User: How can a nanobody grip a surface that offers only a few exposed hydrophobic side chains among serines, lysines and glutamates?

Reply: It has to cover the nonpolar patches while finding partners for the polar groups it buries. That is the problem at this site on dihydroneopterin aldolase from a Pseudobdellovibrionaceae bacterium. All structures and binding effects here are model predictions, and experiments might show something different.

User: These are the starting sequences, each numbered sequentially rather than by an antibody scheme.

Target: MHQSKMKIKNYEVWVSLGCTKEEQSLSQPVLFNIDILFTSKVLAEDTDQLQDSLDYVALTDIIKAAAEKKSYHMVEHLGSSVAEALKNKINVQYSGSTLVVRTHKLRAPVKNLHNGVEWSCKLTL

Nanobody: DVQLQESGGGLVQAGGSLRLSCAASGSISSLKILGWWRQAPGKEREFVARILNGENILLADSVKGRFTISIDSAENTLALQMNRLKPEDTAVYYCFAQRKTEYWGQGTQVTVSS

Predicted starting complex, target first:
């Protein structure tokens, strides 16, 4: 059985995120980690052509655009918005794939919490 | 690097108006967040107003309805129109810009006398 996965690791976007006006008045770093599990062989594995694969540059552009689009209160909504934008792109040619979006808010206002909070969602497309 | 320079501060009577301006050395339209913070003597710097993506405005509750923030793309400046000024608005006002790196001006003094 052939299984292929694409991973986008620690893609950093500076976003307006948080529940207070002070937190939203500044930009803070968020790391996106994306897993895409394909249902079948990706054609570029045989053809070595960009058009026969899912273009990860296009995916990172989509993540950036969704994350920078507005101020977000909740990391869950930020992550969900990114996931929906990616779903629309992936479903063009790779419907049925599994998409995992992990959204890591590096700066959490909690004493002794050193690496922030990560919200994760998994979608079957 | 972006360099920011404030102007328009000064002494004004309570109830009066002032317009602050912030000139940028680079294209102001390329920055994600543009805004104003202020610091009164003995207090921490506090948020006043900002524009996100050139259109989404956020104002601190203490200035809502009295202050207006705007961008003049032709002059490459950020402005803060301050109306119905109160003594508690007395502070050093800092221009602020950010995409990732934070850029801060040197500040301009606003003094509101009773």
């Amino acid at each position: 059985m052939h299984q292929s996965k694409m991973k986008i690791k620690n893609y950093e976007v500076w976003v307006s995120l948080g529940c207070t006006k002070e937190e939203q008045s500044l930009s803070q770093p968020v790391l996106f980690n994306i897993d895409i599990l394909f249902t079948s062989k990706v054609l570029a594995e045989d053809t070595d052509q960009l058009q026969d694969s899912l273009d990860y540059v296009a995916l990172t552009d989509i993540i950036k655009a969704a994350a920078e689009k507005k101020s977000y209160h909740m990391v869950e909504h930020l992550g969900s918005s990114v996931a929906e934008a990616l779903k629309n792109k992936i479903n063009v040619q790779y419907s049925g794939s599994t998409l995992v979006v992990r959204t890591h808010k590096l700066r959490a206002p909690v004493k002794n919490l050193h690496n922030g909070v990560e919200w994760s969602c998994k979608l079957t497309l | 690097d972006v360099q920011l320079q404030e102007s328009g501060g000064g002494l004004v009577q309570a109830g009066g108006s002032l317009r602050l301006s912030c000139a940028a050395s680079g294209s102001i339209s390329s920055l994600k967040i543009l805004g104003w913070w202020r610091q009164a003597p003995g207090k921490e710097r506090e948020f006043v107003a900002r524009i996100l993506n050139g259109e989404n405005i956020l104002l601190a509750d203490s200035v809502k309805g009295r202050f207006t923030i705007s961008i003049d793309s032709a002059e490459n400046t950020l402005a803060l129109q301050m109306n119905r000024l109160k003594p508690e608005d007395t502070a050093v006002y800092y221009c602020f810009a950010q995409r990732k790196t934070e850029y801060w001006g040197q500040g301009t003094q606003v003094t509101v006398s009773s």

What does Lys32Ile do in the nanobody's CDR1?

Reply: Predicted affinity increases. Lys32 forms a salt bridge with the target's Glu68, whereas isoleucine rests against that residue. An exposed salt bridge often gains little over solvation, so a compact nonpolar contact may be worth more. This becomes the best design so far.

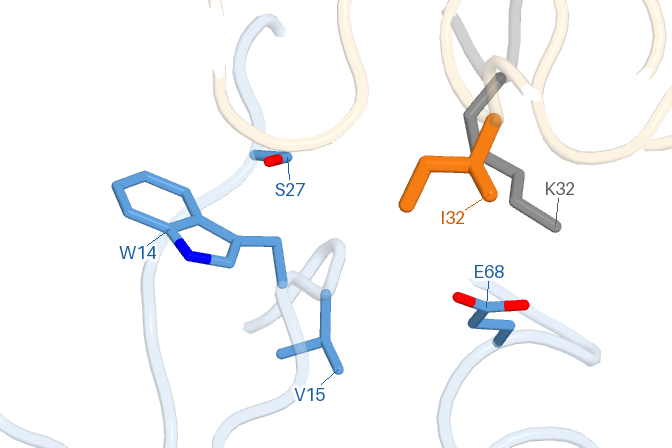
Lys32Ile near the target's Trp14 and Glu68, with the old side chain gray, the new one orange and target residues blue. In every panel, a dashed line is a polar contact in that particular model; the text goes by what most predictions agree on, which may be fewer bonds.

User: What about adding Ile33Val + Leu52Asn?

Reply: That design comes out far behind in the prediction and is dropped. Ile33 lies against the target's Leu26 and Ser27, and Leu52, in CDR2, against its Ser16, Lys70 and Ser71. Shrinking one and making the other polar may weaken both contacts, but the variant has no reliable placement to inspect.

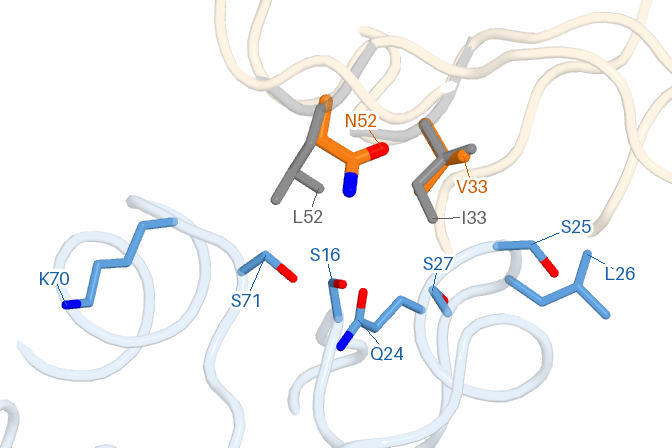
Ile33Val + Leu52Asn laid onto the earlier pose, near the target's Ser16, Leu26 and Ser71.

User: And Arg99Ile, in CDR3?

Reply: It is predicted to be strongly deleterious, with no dependable pose, so Arg99 stays. Although near the target's like-charged Lys64, the arginine forms a salt bridge with its Glu68 and a backbone-mediated hydrogen bond with its Ser27. Isoleucine cannot supply that salt bridge, a likely cause of the loss.

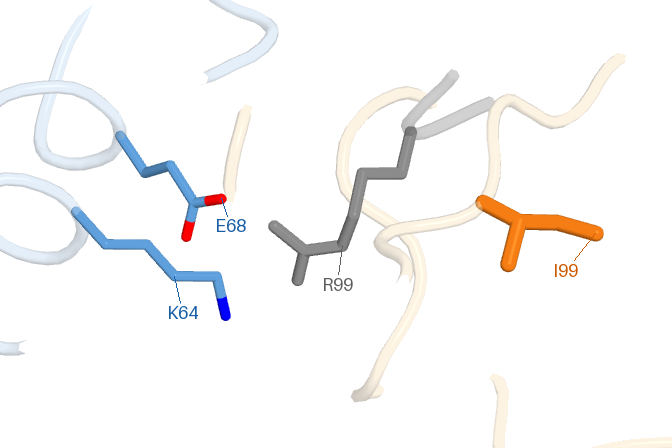
Arg99Ile laid onto the earlier pose, beside the target's Lys64 and Glu68.

User: How does Asn56Lys + Arg99Lys fare?

Reply: It underperforms badly in silico and is set aside, again without a credible pose. Lysine keeps the charge at 99 but lacks arginine's broad hydrogen-bonding head. Charge alone may not suffice, though replacing Asn56, which grazes the target's Ser71, could also be responsible.

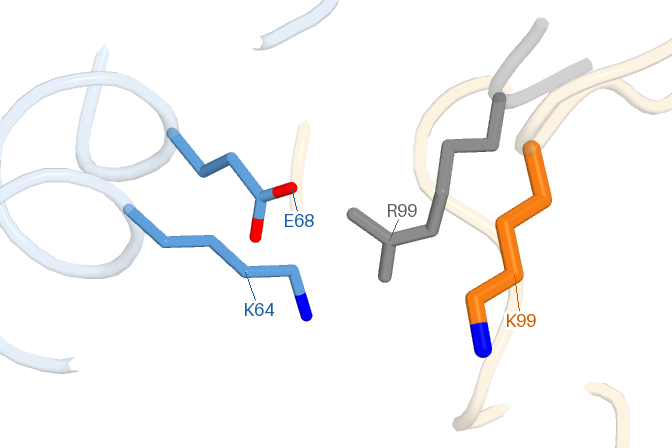
Arg99Lys laid onto the earlier pose, with the target's Lys64 and Glu68.

User: What happens with Leu31Phe + Ile33Val?

Reply: Predicted affinity decreases sharply, and neither is kept. Leu31 has no steady target contact, while valine offers the target's Leu26 and Ser27 one carbon fewer than Ile33. With the complex unresolved, the contacts cannot assign blame.

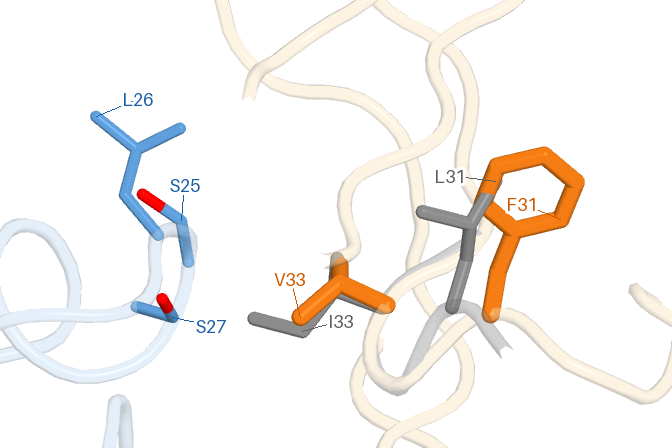
Leu31Phe + Ile33Val laid onto the earlier pose, near the target's Ser25, Leu26 and Ser27.

User: And Ile33Val + Arg50Thr?

Reply: This pair is expected to reduce affinity greatly and is discarded. Arg50, in CDR2, hydrogen-bonds to the target's Ser16 and the backbone of its Gln24. Threonine is probably too short to reach them, although the variant's placement is too uncertain to confirm this.

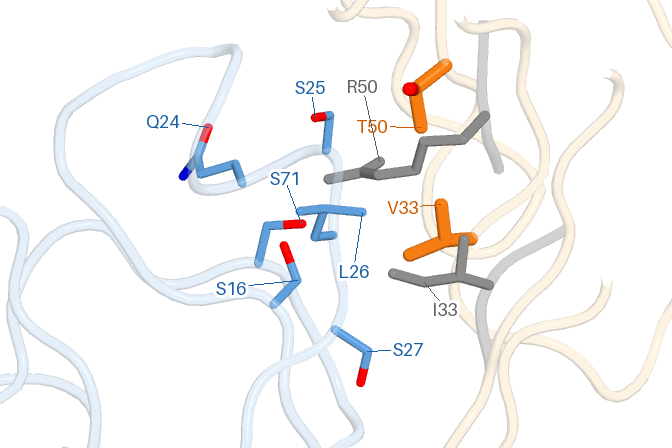
Ile33Val + Arg50Thr near the target's Ser16, Gln24 and Leu26.

User: What does Leu52Asn + Glu102Gln give?

Reply: Another design far behind in the prediction, with no trustworthy pose. Glu102, in CDR3, only brushes the target's Leu26, so suspicion falls on losing Leu52's contacts beside Arg50. Lys32Ile remains the only substitution kept.

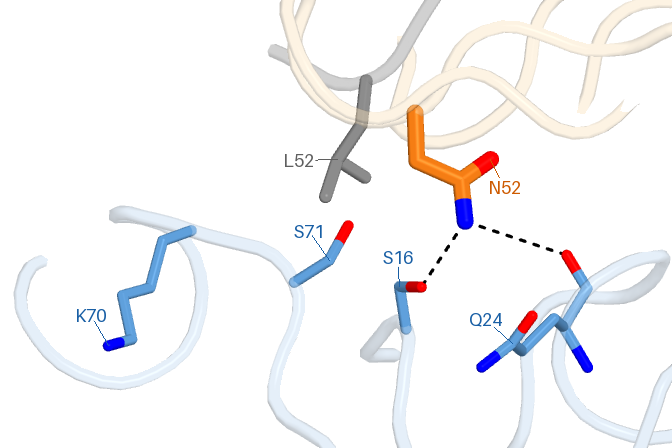
Leu52Asn with the target's Ser16, Gln24, Lys70 and Ser71.

User: How about Ile33Val + Glu102Gln?

Reply: The pair is predicted to be roughly neutral and is not adopted. The nanobody docks differently, however: Val33 meets the target's Leu43, while Gln102 touches its Ser40 and hydrogen-bonds to its Lys41 backbone. The tie therefore says little about the original site.

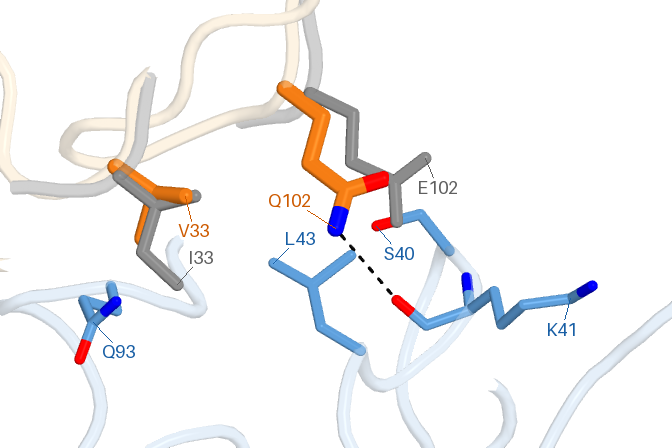
Ile33Val + Glu102Gln, with the old binder laid onto the new pose, near the target's Ser40, Lys41 and Leu43.

User: And Ile32Met + Lys100Arg?

Reply: Predicted affinity decreases steeply, no convincing pose emerges, and both are rejected. Ile32 rests on the target's Glu68, while Lys100, in CDR3, pairs with its Glu12 and lies along its Trp14. Both substitutions preserve the general chemistry, so shape may matter at either position.

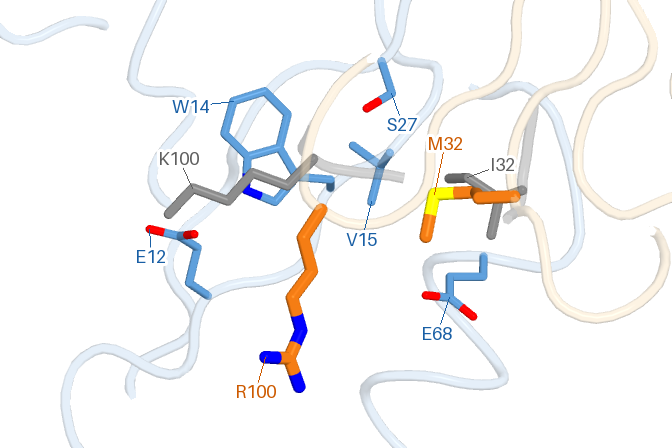
Ile32Met + Lys100Arg laid onto the earlier pose, near the target's Glu12, Trp14 and Glu68.

User: What about Arg50Thr + Leu52Asn?

Reply: It outperforms the best design so far in silico and replaces it. Thr50 settles against the target's Ser25, and Asn52 takes over Arg50's hydrogen bonds to the target's Ser16 and Gln24 backbone, adding one to its Ser71. Ile32, Ile33 and Phe47 gain contacts with the target's Trp14, Ser25 and Lys21 respectively, while Leu58 leaves that lysine.

Each substitution fares poorly in its earlier pairings, which suggests they need each other: threonine makes room, and asparagine satisfies the polar groups left behind.

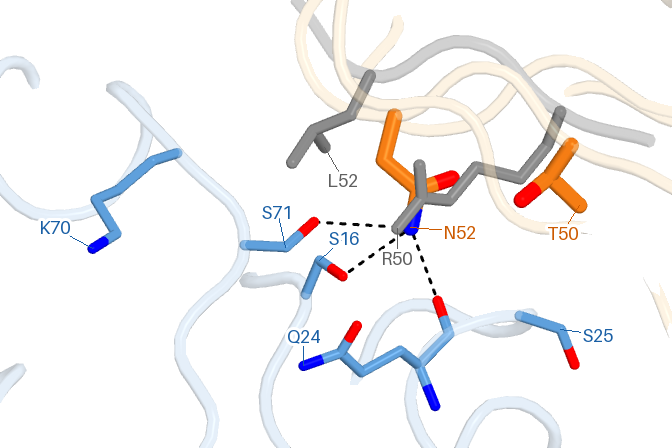
Arg50Thr + Leu52Asn with the target's Ser16, Gln24, Ser25 and Ser71.

User: From there, what does Ile32Leu + Ile33Thr do?

Reply: It is predicted to be highly deleterious and is not retained. Ile32 touches the target's Trp14 and Glu68, and Ile33 covers its Ser25 through Ser27. Altered branching at 32 or a hydroxyl beside the target's Leu26 could spoil the fit, but no reliable pose distinguishes them.

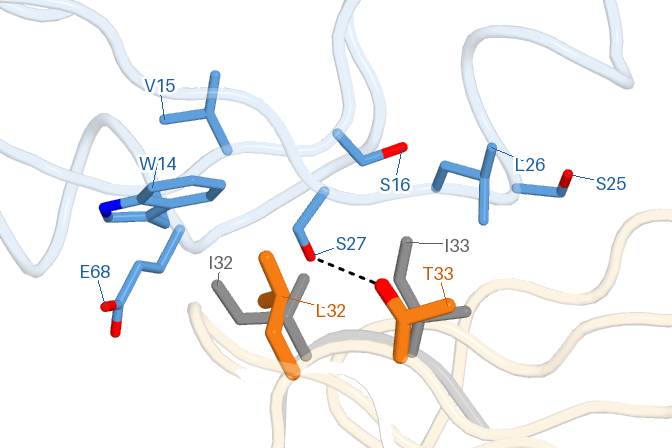
Ile32Leu + Ile33Thr near the target's Trp14, Leu26 and Glu68.

User: And Ile33Val + Glu102Gln on this background?

Reply: This time it comes out ahead in the prediction, and both are carried forward. Val33 keeps the target's Leu26 and Ser27 but releases its Ser25, and Gln102, like the glutamate, hardly reaches that leucine. Ile32 trades the target's Trp14 for its Val15, Ser16 and Ser27. Thr50 loosens from the target's Ser25, and Asn52 loses its bond to the target's Ser71. The smaller valine may let CDR1 reseat beside the remodelled CDR2, though neither substitution is isolated.

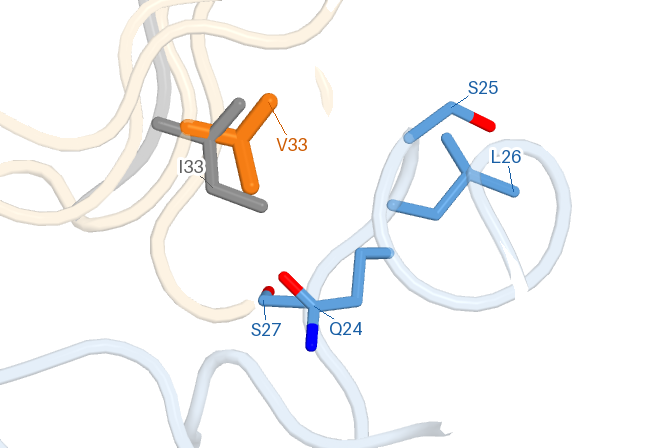
Ile33Val beside the target's Ser25, Leu26 and Ser27.

User: What about Phe96Val + Arg99His, both in CDR3?

Reply: The design falls far behind in the prediction, lacks a dependable pose and is dropped. Valine removes the ring that contacts the target's Leu26, and histidine, short and mostly uncharged, is a poor replacement in the salt bridge to its Glu68. Either loss could account for this.

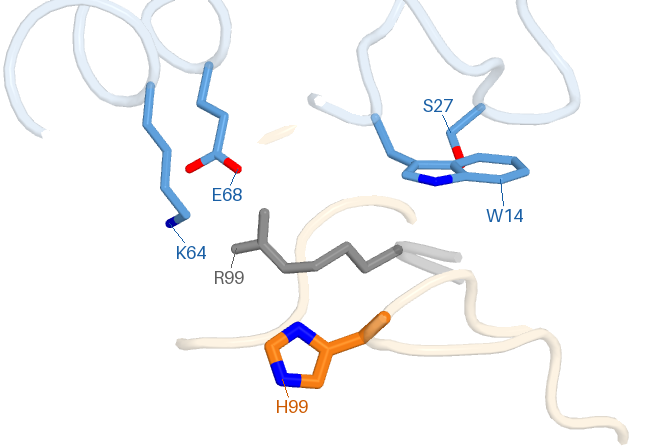
Arg99His laid onto the earlier pose, near the target's Ser27, Lys64 and Glu68.

User: And Ile32Lys + Thr50Arg?

Reply: Restoring these starting residues is expected to reduce affinity substantially, so Ile32 and Thr50 stay. The nanobody shifts, with Lys32 against the target's Gln93 and Arg50 paired with its Asp52. Plausibly, lysine suits Ile32's niche poorly and arginine crowds the nanobody's Asn52.

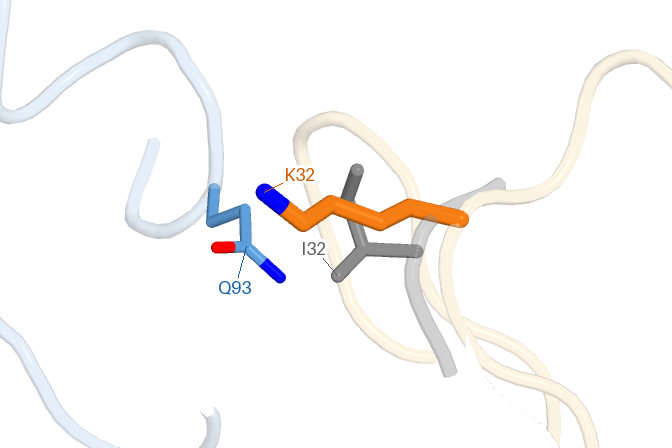
Ile32Lys, with the old binder laid onto the new pose, beside the target's Gln93.

User: What does Leu31Phe + Leu59Ile do?

Reply: It is expected to enhance affinity, and both are kept. Position 31 still has no steady target contact, and position 59, in CDR2, retains its backbone hydrogen bond to the target's Lys21. Trp37 and Thr50 gain contact with the target's Ser25, so the effect may be indirect; the substituted residues' own contacts do not explain it.

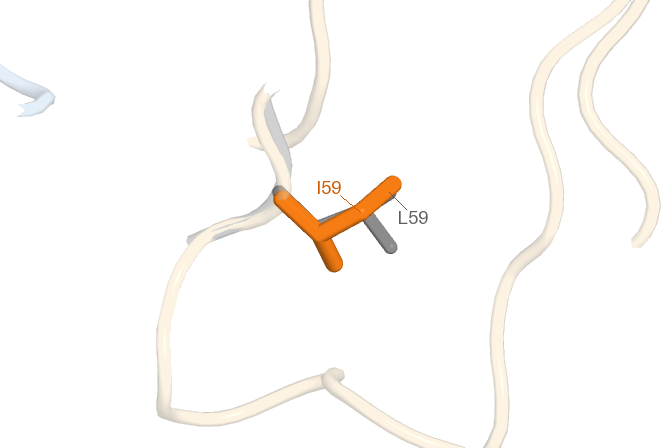
Leu59Ile, with no target residue close enough to be drawn.

User: And Val33Leu + Asn53Tyr?

Reply: It underperforms severely in silico, with no credible pose, and is discarded. Asn53, in CDR2, touches the target's Lys70 and hydrogen-bonds to its Ser71 and Glu68 backbone, a network that bulky tyrosine probably cannot reproduce. Leucine may also fit the target's Leu26 and Ser27 less well than Val33.

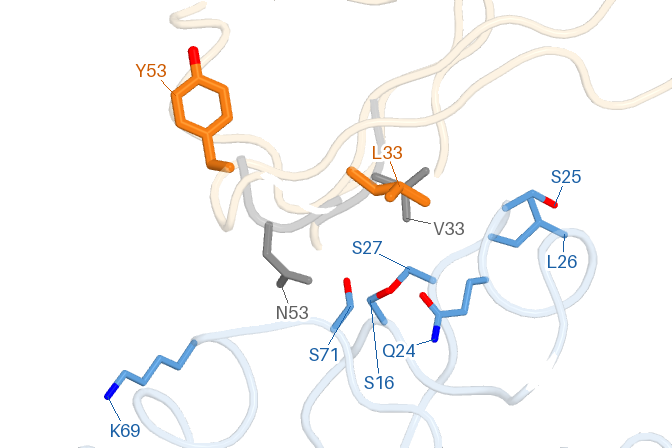
Val33Leu + Asn53Tyr laid onto the earlier pose, near the target's Leu26, Ser27 and Ser71.

User: Which design is best overall?

Reply: The one carrying Leu31Phe + Lys32Ile + Ile33Val + Arg50Thr + Leu52Asn + Leu59Ile + Glu102Gln. It comes out far ahead of the start in the prediction, with moderate confidence in its interface.

Final nanobody: DVQLQESGGGLVQAGGSLRLSCAASGSISSFIVLGWWRQAPGKEREFVATINNGENILIADSVKGRFTISIDSAENTLALQMNRLKPEDTAVYYCFAQRKTQYWGQGTQVTVSS

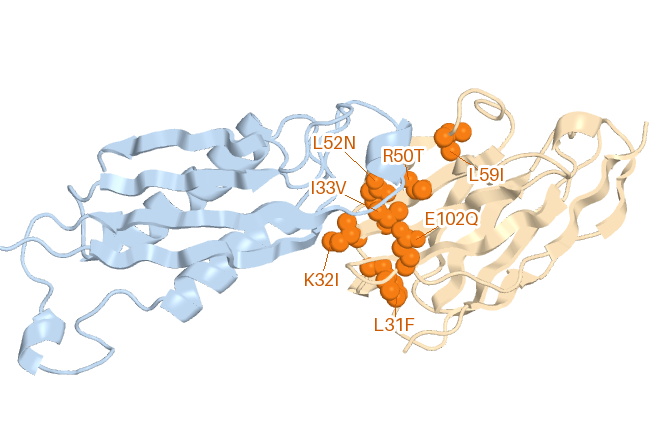
The final complex, with the target pale blue, the nanobody pale orange and side chains that differ from the start as orange spheres.

User: What does this target want from a binder?

Reply: The predictions favor nonpolar cover over the target's Ser25 to Ser27, supplied by the nanobody's Val33, Trp37, Phe47 and Phe96, with Ile32 nestled between the target's Val15 and Glu68. Around this they favor short polar side chains: Thr50 together with Asn52 for the target's Ser16, Gln24 and Ser25, and Asn53 and Asn56 for its Ser71. The nanobody's Gln98 bonds to the target's Ser27, and its Arg99, Lys100 and Asp61 pair with the target's Glu68, Glu12 and Lys21 respectively.

They argue against replacing Arg99, returning lysine to 32, or changing 50 or 52 without the other. Bulk at 53 and a smaller side chain at 96 also look risky, though both appear only in pairs. Even a conservative substitution such as Ile33Val needs judging alongside its neighbors.